The target was a LytTR family transcriptional regulator from Bacillota.

Target sequence: MQVKIMEDDTIEETIITIRCRKKDEKIKTLVSILQMQDHKLIGRYRGEDYMVSLDDIFYIETIDKQVYLYTQTTIYTSDLRLYEIEERCIEYDFLRASKSTIINFQKIQSLRPDLDGRIQVTMKNDKKLFVSRQYAPILKKRLGVLK

Starting minibinder sequence: NVSEEEIEELKGNFPLNVEDPETGELTDFYVLKSGEKIGGNLYFLATPEDPEKVDYEDYEYWVVKATPDMTEAQIAAEIRRVAQRVMAARRAAQ

Computed backbone of the complex, before any changes:
Amino acid sequence: MQVKIMEDDTIEETIITIRCRKKDEKIKTLVSILQMQDHKLIGRYRGEDYMVSLDDIFYIETIDKQVYLYTQTTIYTSDLRLYEIEERCIEYDFLRASKSTIINFQKIQSLRPDLDGRIQVTMKNDKKLFVSRQYAPILKKRLGVLK
Amino acid sequence: NVSEEEIEELKGNFPLNVEDPETGELTDFYVLKSGEKIGGNLYFLATPEDPEKVDYEDYEYWVVKATPDMTEAQIAAEIRRVAQRVMAARRAAQ
Repeated sequence: MQVKIMEDDTIEETIITIRCRKKDEKIKTLVSILQMQDHKLIGRYRGEDYMVSLDDIFYIETIDKQVYLYTQTTIYTSDLRLYEIEERCIEYDFLRASKSTIINFQKIQSLRPDLDGRIQVTMKNDKKLFVSRQYAPILKKRLGVLK
Repeated sequence: NVSEEEIEELKGNFPLNVEDPETGELTDFYVLKSGEKIGGNLYFLATPEDPEKVDYEDYEYWVVKATPDMTEAQIAAEIRRVAQRVMAARRAAQ
């Protein structure tokens, strides 16, 4: 593998171009490493791929086996499975809320325990989500509310 | 703006007494510090509900992030700002 670095003081962000015969598992792994170094995930919107900042994501949800990245303005699709995103974001403020949902804790406004053992989450954009009964005790323990 | 007394309240000695900037009404806010960091940040949970009078299971908590570079005074100031927004929101709901 050859690496060429060209300095250009006219660009705003670093550009990485990968020229390869085939996007195989080695290339996919390399791209994953580069994405996490830059704190971003690839999201698709209207047929185009975007680098979506983790700081812009409110929550991530699986509906009918499709993973969605919810930001303030745009809902992207992702080719990653939820567990892959969870693993990549383990050192970030993302927490599993259910089998189908990951929440960005930085985007949480408030938490309210429900009588049914769930936790109602109000996001900073006023969206309401739930931490399931399965995951609520785990979250409470991490927050020091439950020992 | 954060006094030494407010810093001691943040450490769990007393609730924070927060003044509503619109009405002057004083409300005590009770603060829990998260037991673990989440993504390298410590989180504080604030509520106007007295934990000795109401089960934790019934509370609504407002979430305040503390980054590693924040001082205790900066954290207390942020909790005060969040508490003031809570008071404004509760006022508007009445």

All structures and binding outcomes described here were computed predictions, not measurements.

The first trial combined I38F, G39N and E60Q and was disfavored by the calculation. In a binder loop, Phe38 kept the isoleucine's contacts with target Asp93, Leu95 and Phe105 and also reached Arg142, while Asn39 settled against target Glu91. Gln60 hydrogen bonded to target Ser110 and Arg112 but, being neutral, gave up the salt bridge to the arginine. That loss may have outweighed the added packing, though the mutations were not separated.

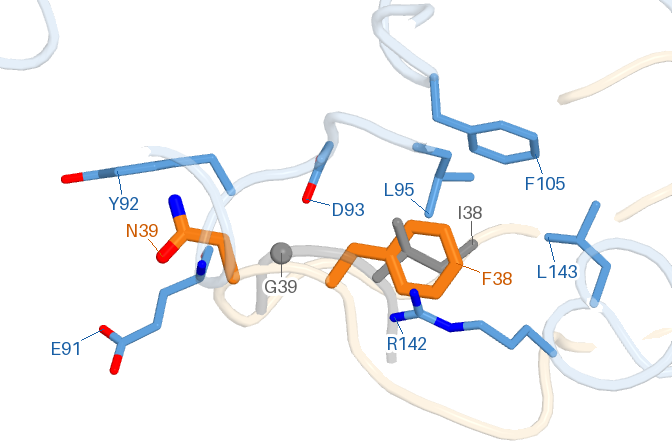
I38F and G39N near target Glu91, Asp93, Leu95, Phe105 and Arg142, with old side chains gray, new ones orange and target residues blue. Only one of the repeated predictions is pictured each time, with dashes for its possible hydrogen bonds; only those that persist from model to model count as bonds in the text.

Trial 2 put G35V and Y43N into the starting design, and the pair was predicted to destabilize the complex severely. No reliable pose emerged. Tyr43, on the binder's third strand, had hydrogen bonded to target Asp93 and lain against Phe105, and asparagine was probably too short to do both. A branched valine in place of the loop glycine may also have contributed.

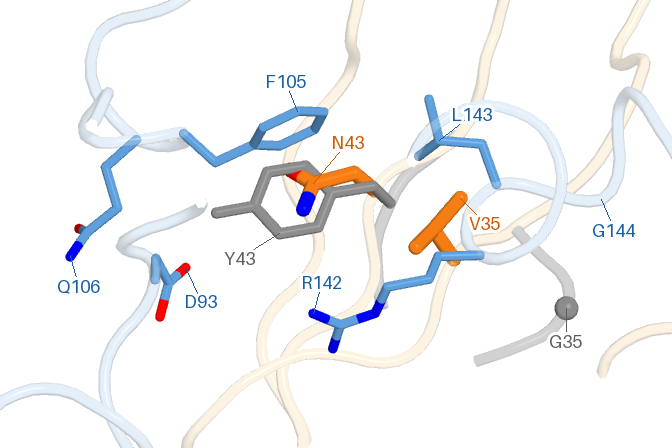
Y43N and G35V laid onto the earlier pose, near target Asp93, Phe105, Arg142 and Leu143.

Y43N returned in trial 3 with Y61H and K65N, a set the calculation strongly disfavored. Again the binder could not be placed with confidence. On its fourth strand, Tyr61 had paired with the backbone of target Leu111, and Lys65 had hydrogen bonded to target Gln106. The shared mutation cast suspicion on Asn43 without isolating it.

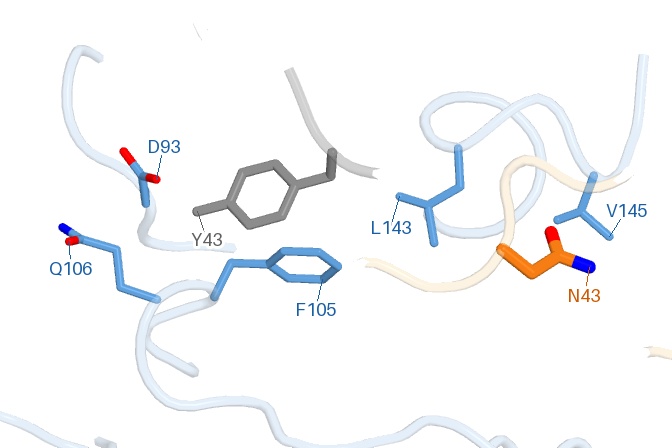
Y43N superimposed on the earlier pose, with target Asp93, Phe105 and Gln106.

Trial 4, with Y59Q, E60T and V63Y, was heavily disfavored relative to the start, and its binding mode was uncertain. Binder Val63 had nestled among target Phe105, Ile108 and Leu111 while pairing with the Gln109 backbone. Tyrosine may have been too large for that hydrophobic site, and Thr60 could not supply the charge that had engaged target Arg112.

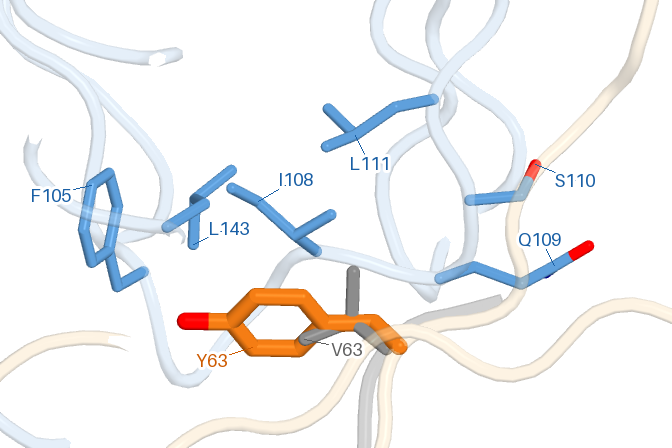
V63Y among target Phe105, Ile108, Gln109 and Leu111.

In trial 5, Y56E alone was predicted to stabilize the complex, and this variant became the current lead. The loop tyrosine had rested on target Val145, whereas glutamate only grazed Val145 and Pro113. Elsewhere, the binder's Gly40 backbone gained a hydrogen bond to target Asp93, and Tyr61 met target Pro113. The benefit may have been indirect, since the glutamate's own contacts did not explain it.

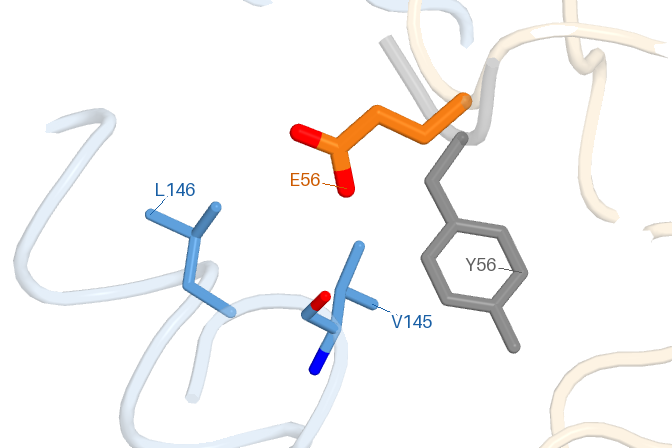
Y56E beside target Val145 and Leu146.

Trial 6 added S34G and Y59I, which the calculation favored, so both were carried forward. Gly34 gave up the serine's faint contact with target Leu143, and Ile59 skimmed target Leu111, Arg112 and Pro113 much as tyrosine had. These small loop changes offered no clear reason for the gain.

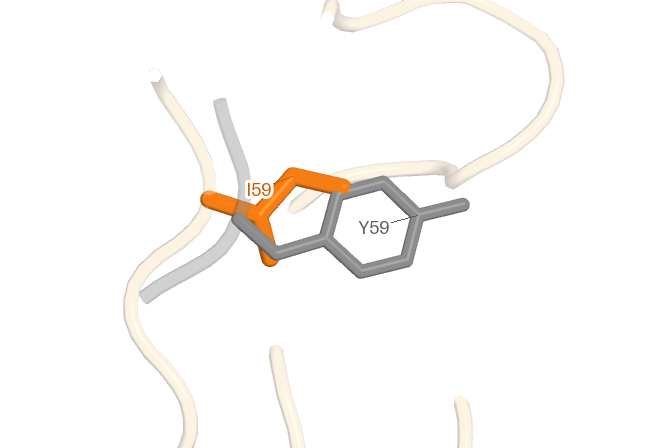
Y59I, with no target residue close enough to be drawn.

E36Y and E56L, in trial 7, were predicted to be strongly destabilizing. Tyr36 still lay against target Arg142 and Leu143 but lacked the glutamate's salt bridge to Arg142, and Leu56 made no lasting contact with the target. Removing the acidic partner of that helical arginine was a plausible cause, although the two mutations came together.

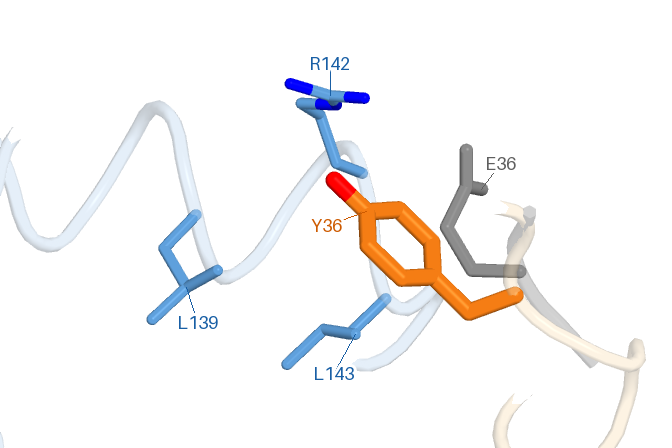
E36Y next to target Leu139, Arg142 and Leu143.

Trial 8 brought E9N, L32F and K65R, was favored, and became the current lead. Neither Asn9, in the binder's first helix, nor Phe32, on its second strand, touched the target steadily in this model. Arg65 leaned on target Gln106 where lysine had made a hydrogen bond. Binder Tyr43 lost its packing against target Asp93, but Gly35 gained a backbone hydrogen bond with target Arg142, and Leu45 reached target Val145. A closer fit near the target's C terminus may have accounted for the gain.

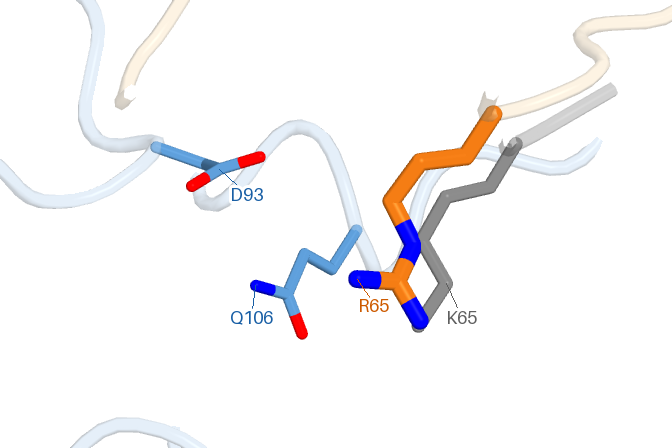
K65R with target Gln106 and Asp93.

With G35D, I59W and E60L, trial 9 left predicted stability about the same, and the mutations were not kept. Asp35 preserved the backbone bond to target Arg142, and Trp59 spread across target Leu111, Arg112, Pro113, Ile119 and Leu146. Leu60, however, surrendered the hydrogen bond to target Ser110 and the salt bridge to Arg112. New packing and lost polar contacts may have roughly cancelled.

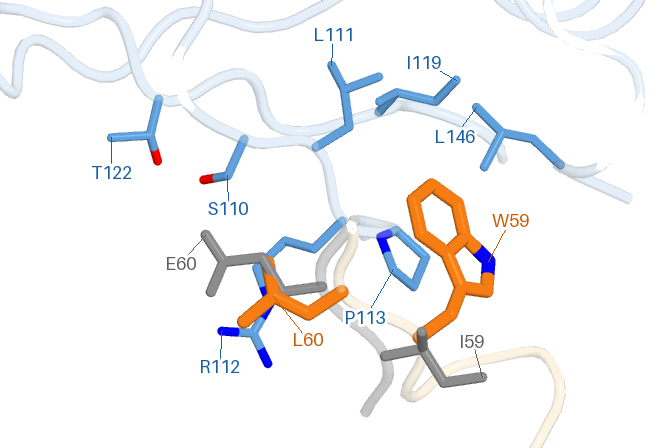
I59W and E60L near target Ser110, Leu111, Arg112, Pro113, Ile119 and Leu146.

Trial 10 introduced E36F, Y43R and V63R and was sharply disfavored. The binder shifted, Phe36 failed to hold target Arg142, and Ile38 came away from target Leu95 and Phe105. Arg43 formed a salt bridge with target Asp93 but sat close to Arg142, while Arg63 left target Leu111 and approached Lys124. Positive charges probably fitted poorly on a hydrophobic patch bordered by basic residues.

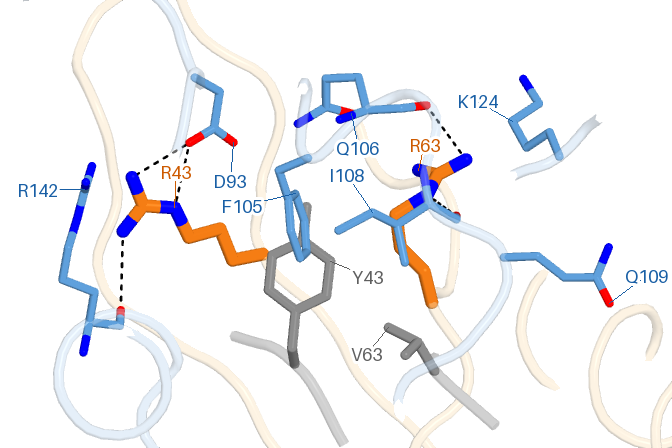
V63R and Y43R amid target Asp93, Phe105, Ile108, Lys124 and Arg142.

For I38W and Y43M in trial 11, the prediction was a large destabilization. Trp38 extended its contacts to target Arg142 and Leu143, while Met43 stayed on target Phe105 but lost the hydrogen bond to Asp93. Binder residues 35 to 37 also lost their backbone hydrogen bonds to target Arg142, suggesting that the bulky indole had pushed the loop aside.

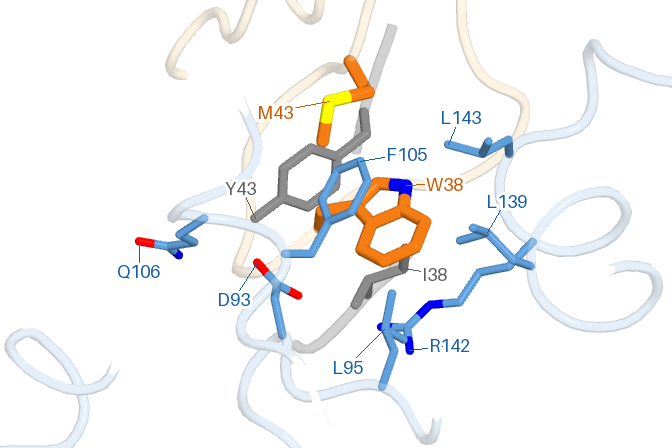
I38W and Y43M near target Asp93, Leu95, Phe105, Arg142 and Leu143.

Trial 12 changed adjacent residues with K33P, G34S and G35K. It was predicted to stabilize the complex and took over as the current lead. Pro33 hardly met the target, but the restored Ser34 rested on target Leu143. Lys35 kept the backbone pairing with target Arg142, extended it to Leu143 and lay against Gly144. Binder Glu56 also reached target Lys147. Together the mutations may have shaped the loop to follow the end of the target helix.

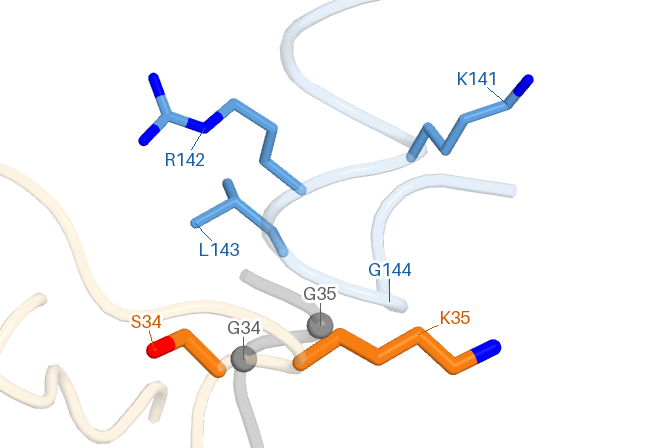
G35K and G34S alongside target Lys141, Arg142, Leu143 and Gly144.

Trial 13 tested E56L alone, which made no appreciable difference to the calculation and was not retained. Leucine lost the hydrogen bond to the backbone of target Lys147 but remained against that residue, so the bond seemed dispensable. This pointed toward E36Y as the trouble in trial 7, although the background had changed since then.

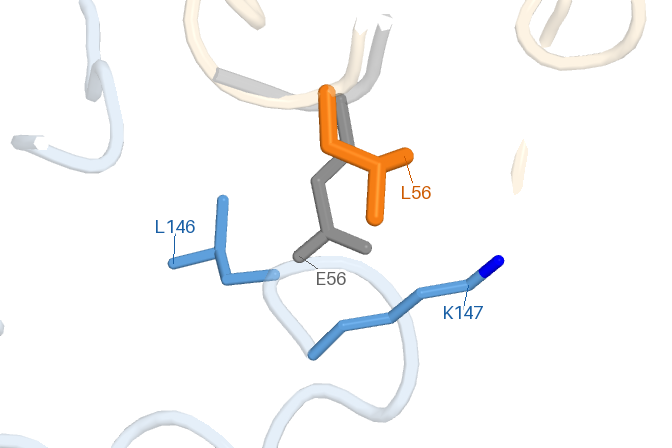
E56L beside target Leu146 and Lys147.

E57F and V63L followed in trial 14 and were predicted to be roughly neutral, leaving the current lead in place. Phe57 broadened a loop contact with target Leu115 to include Pro113 and Asp114. Leu63 maintained the backbone bond to target Gln109 and the packing with Phe105, Ile108 and Leu111, so that site appeared to tolerate a slightly larger aliphatic group.

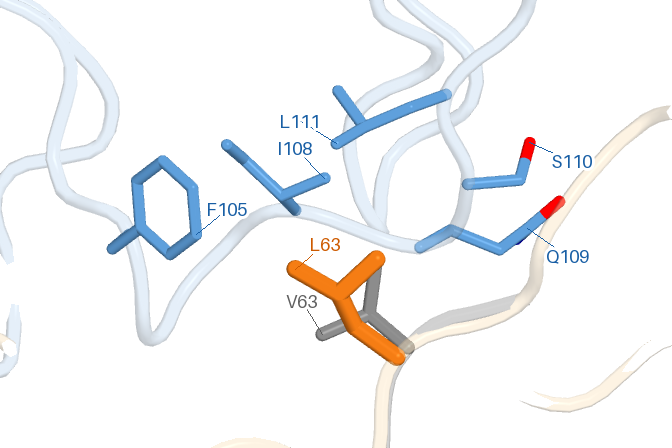
V63L against target Phe105, Ile108, Gln109 and Leu111.

Trial 15 paired F32L with Y61E, and the calculation disfavored it by a wide margin. In the current lead, both aromatic residues lay against target Val145. Their replacements touched target Leu146 but not Val145, although Glu61 retained the strand pairing with target Leu111 and hydrogen bonded to the Leu146 backbone. A polar bond was apparently a poor substitute for covering this hydrophobic tail.

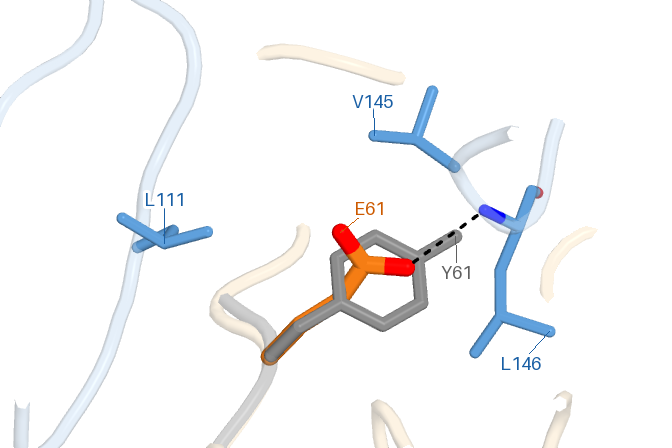
Y61E with target Leu111, Val145 and Leu146.

The single mutation K35Y, in trial 16, was predicted to destabilize the complex greatly. Tyr35 had no persistent target contact, and the backbone bonds to target Arg142 and Leu143 disappeared. Its neighbors suffered too, with Ser34 leaving target Leu143 and Glu36 losing its backbone bond to Arg142. Since glycine, aspartate and lysine had all supported backbone pairing here, the aromatic ring seemed a likelier cause than the loss of charge.

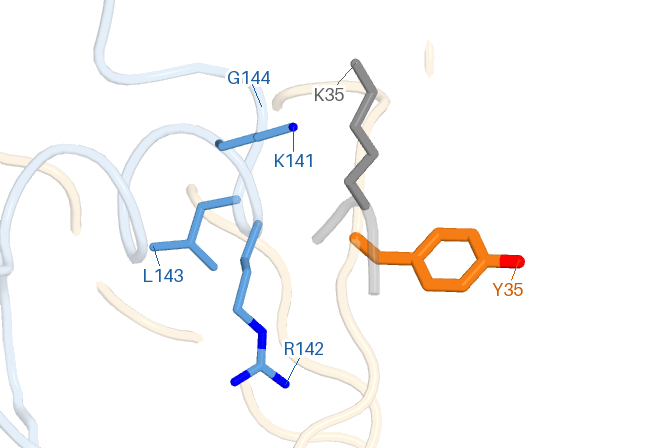
K35Y near target Lys141, Arg142, Leu143 and Gly144.

Trial 17 combined I38L, E56H and R65A and was strongly disfavored. Leu38 held only target Leu95, losing Asp93 and Phe105, and His56 let go of target Lys147, while Ala65 still touched target Gln106. Binder Lys35 and Lys37 also lost backbone bonds to target Arg142. Isoleucine's shape may have helped seat the loop, though its role was not isolated.

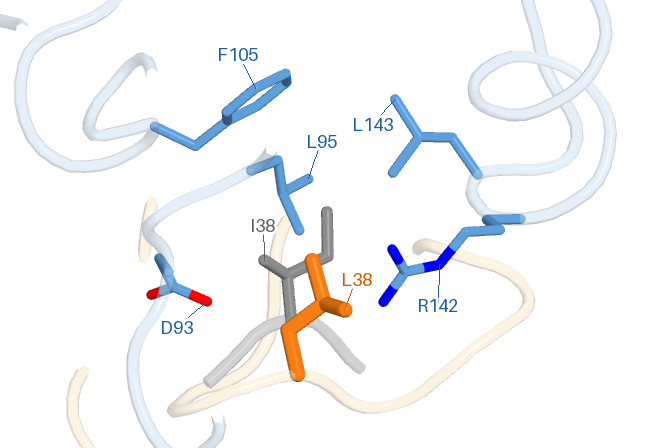
I38L with target Asp93, Leu95, Phe105 and Arg142.

The best design overall came from trial 12 and was strongly favored over the start by the calculation, with a confidently modelled interface. It carried E9N, L32F, K33P, G35K, Y56E, Y59I and K65R, with position 34 back at serine.

Final sequence: NVSEEEIENLKGNFPLNVEDPETGELTDFYVFPSKEKIGGNLYFLATPEDPEKVDEEDIEYWVVRATPDMTEAQIAAEIRRVAQRVMAARRAAQ

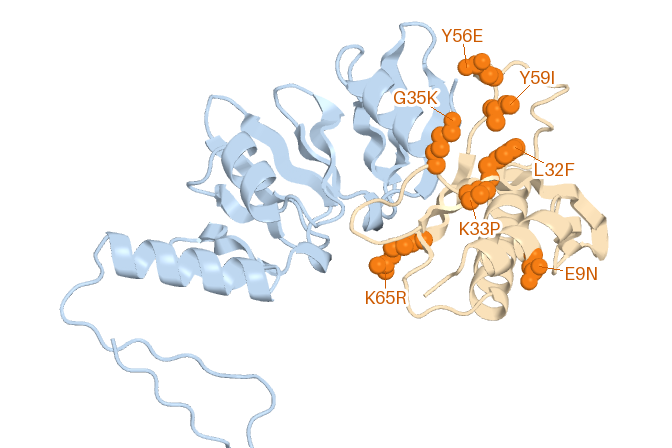
The whole final complex, with the target pale blue, the binder pale orange and side chains that differ from the start as orange spheres.

The predictions favored a binder whose fourth strand paired with target Gln109 and Leu111 through positions 63 and 61, and whose loop at 35 to 37 hydrogen bonded through its backbone around target Arg142 and Leu143. That loop fared best with Pro33, Ser34 and Lys35 together. Around target Phe105, the preferred binder side chains were isoleucine at 38, valine or leucine at 63, and a tyrosine at 43 that also bonded to target Asp93. Aromatic residues at binder positions 32 and 61 covered target Val145, and glutamates at 36 and 60 met target Arg142 and Arg112. Binder positions 56, 57 and 59 appeared more permissive.

The calculations argued most directly against tyrosine at binder position 35. On the evidence of combined mutations, they also argued against replacing Tyr43, putting an aromatic or basic residue at 63, enlarging or reshaping Ile38, removing the aromatic pair at 32 and 61, and giving up the salt bridges. Extra packing brought no predicted gain when it came at the expense of the charge pairs or the loop's backbone hydrogen bonds.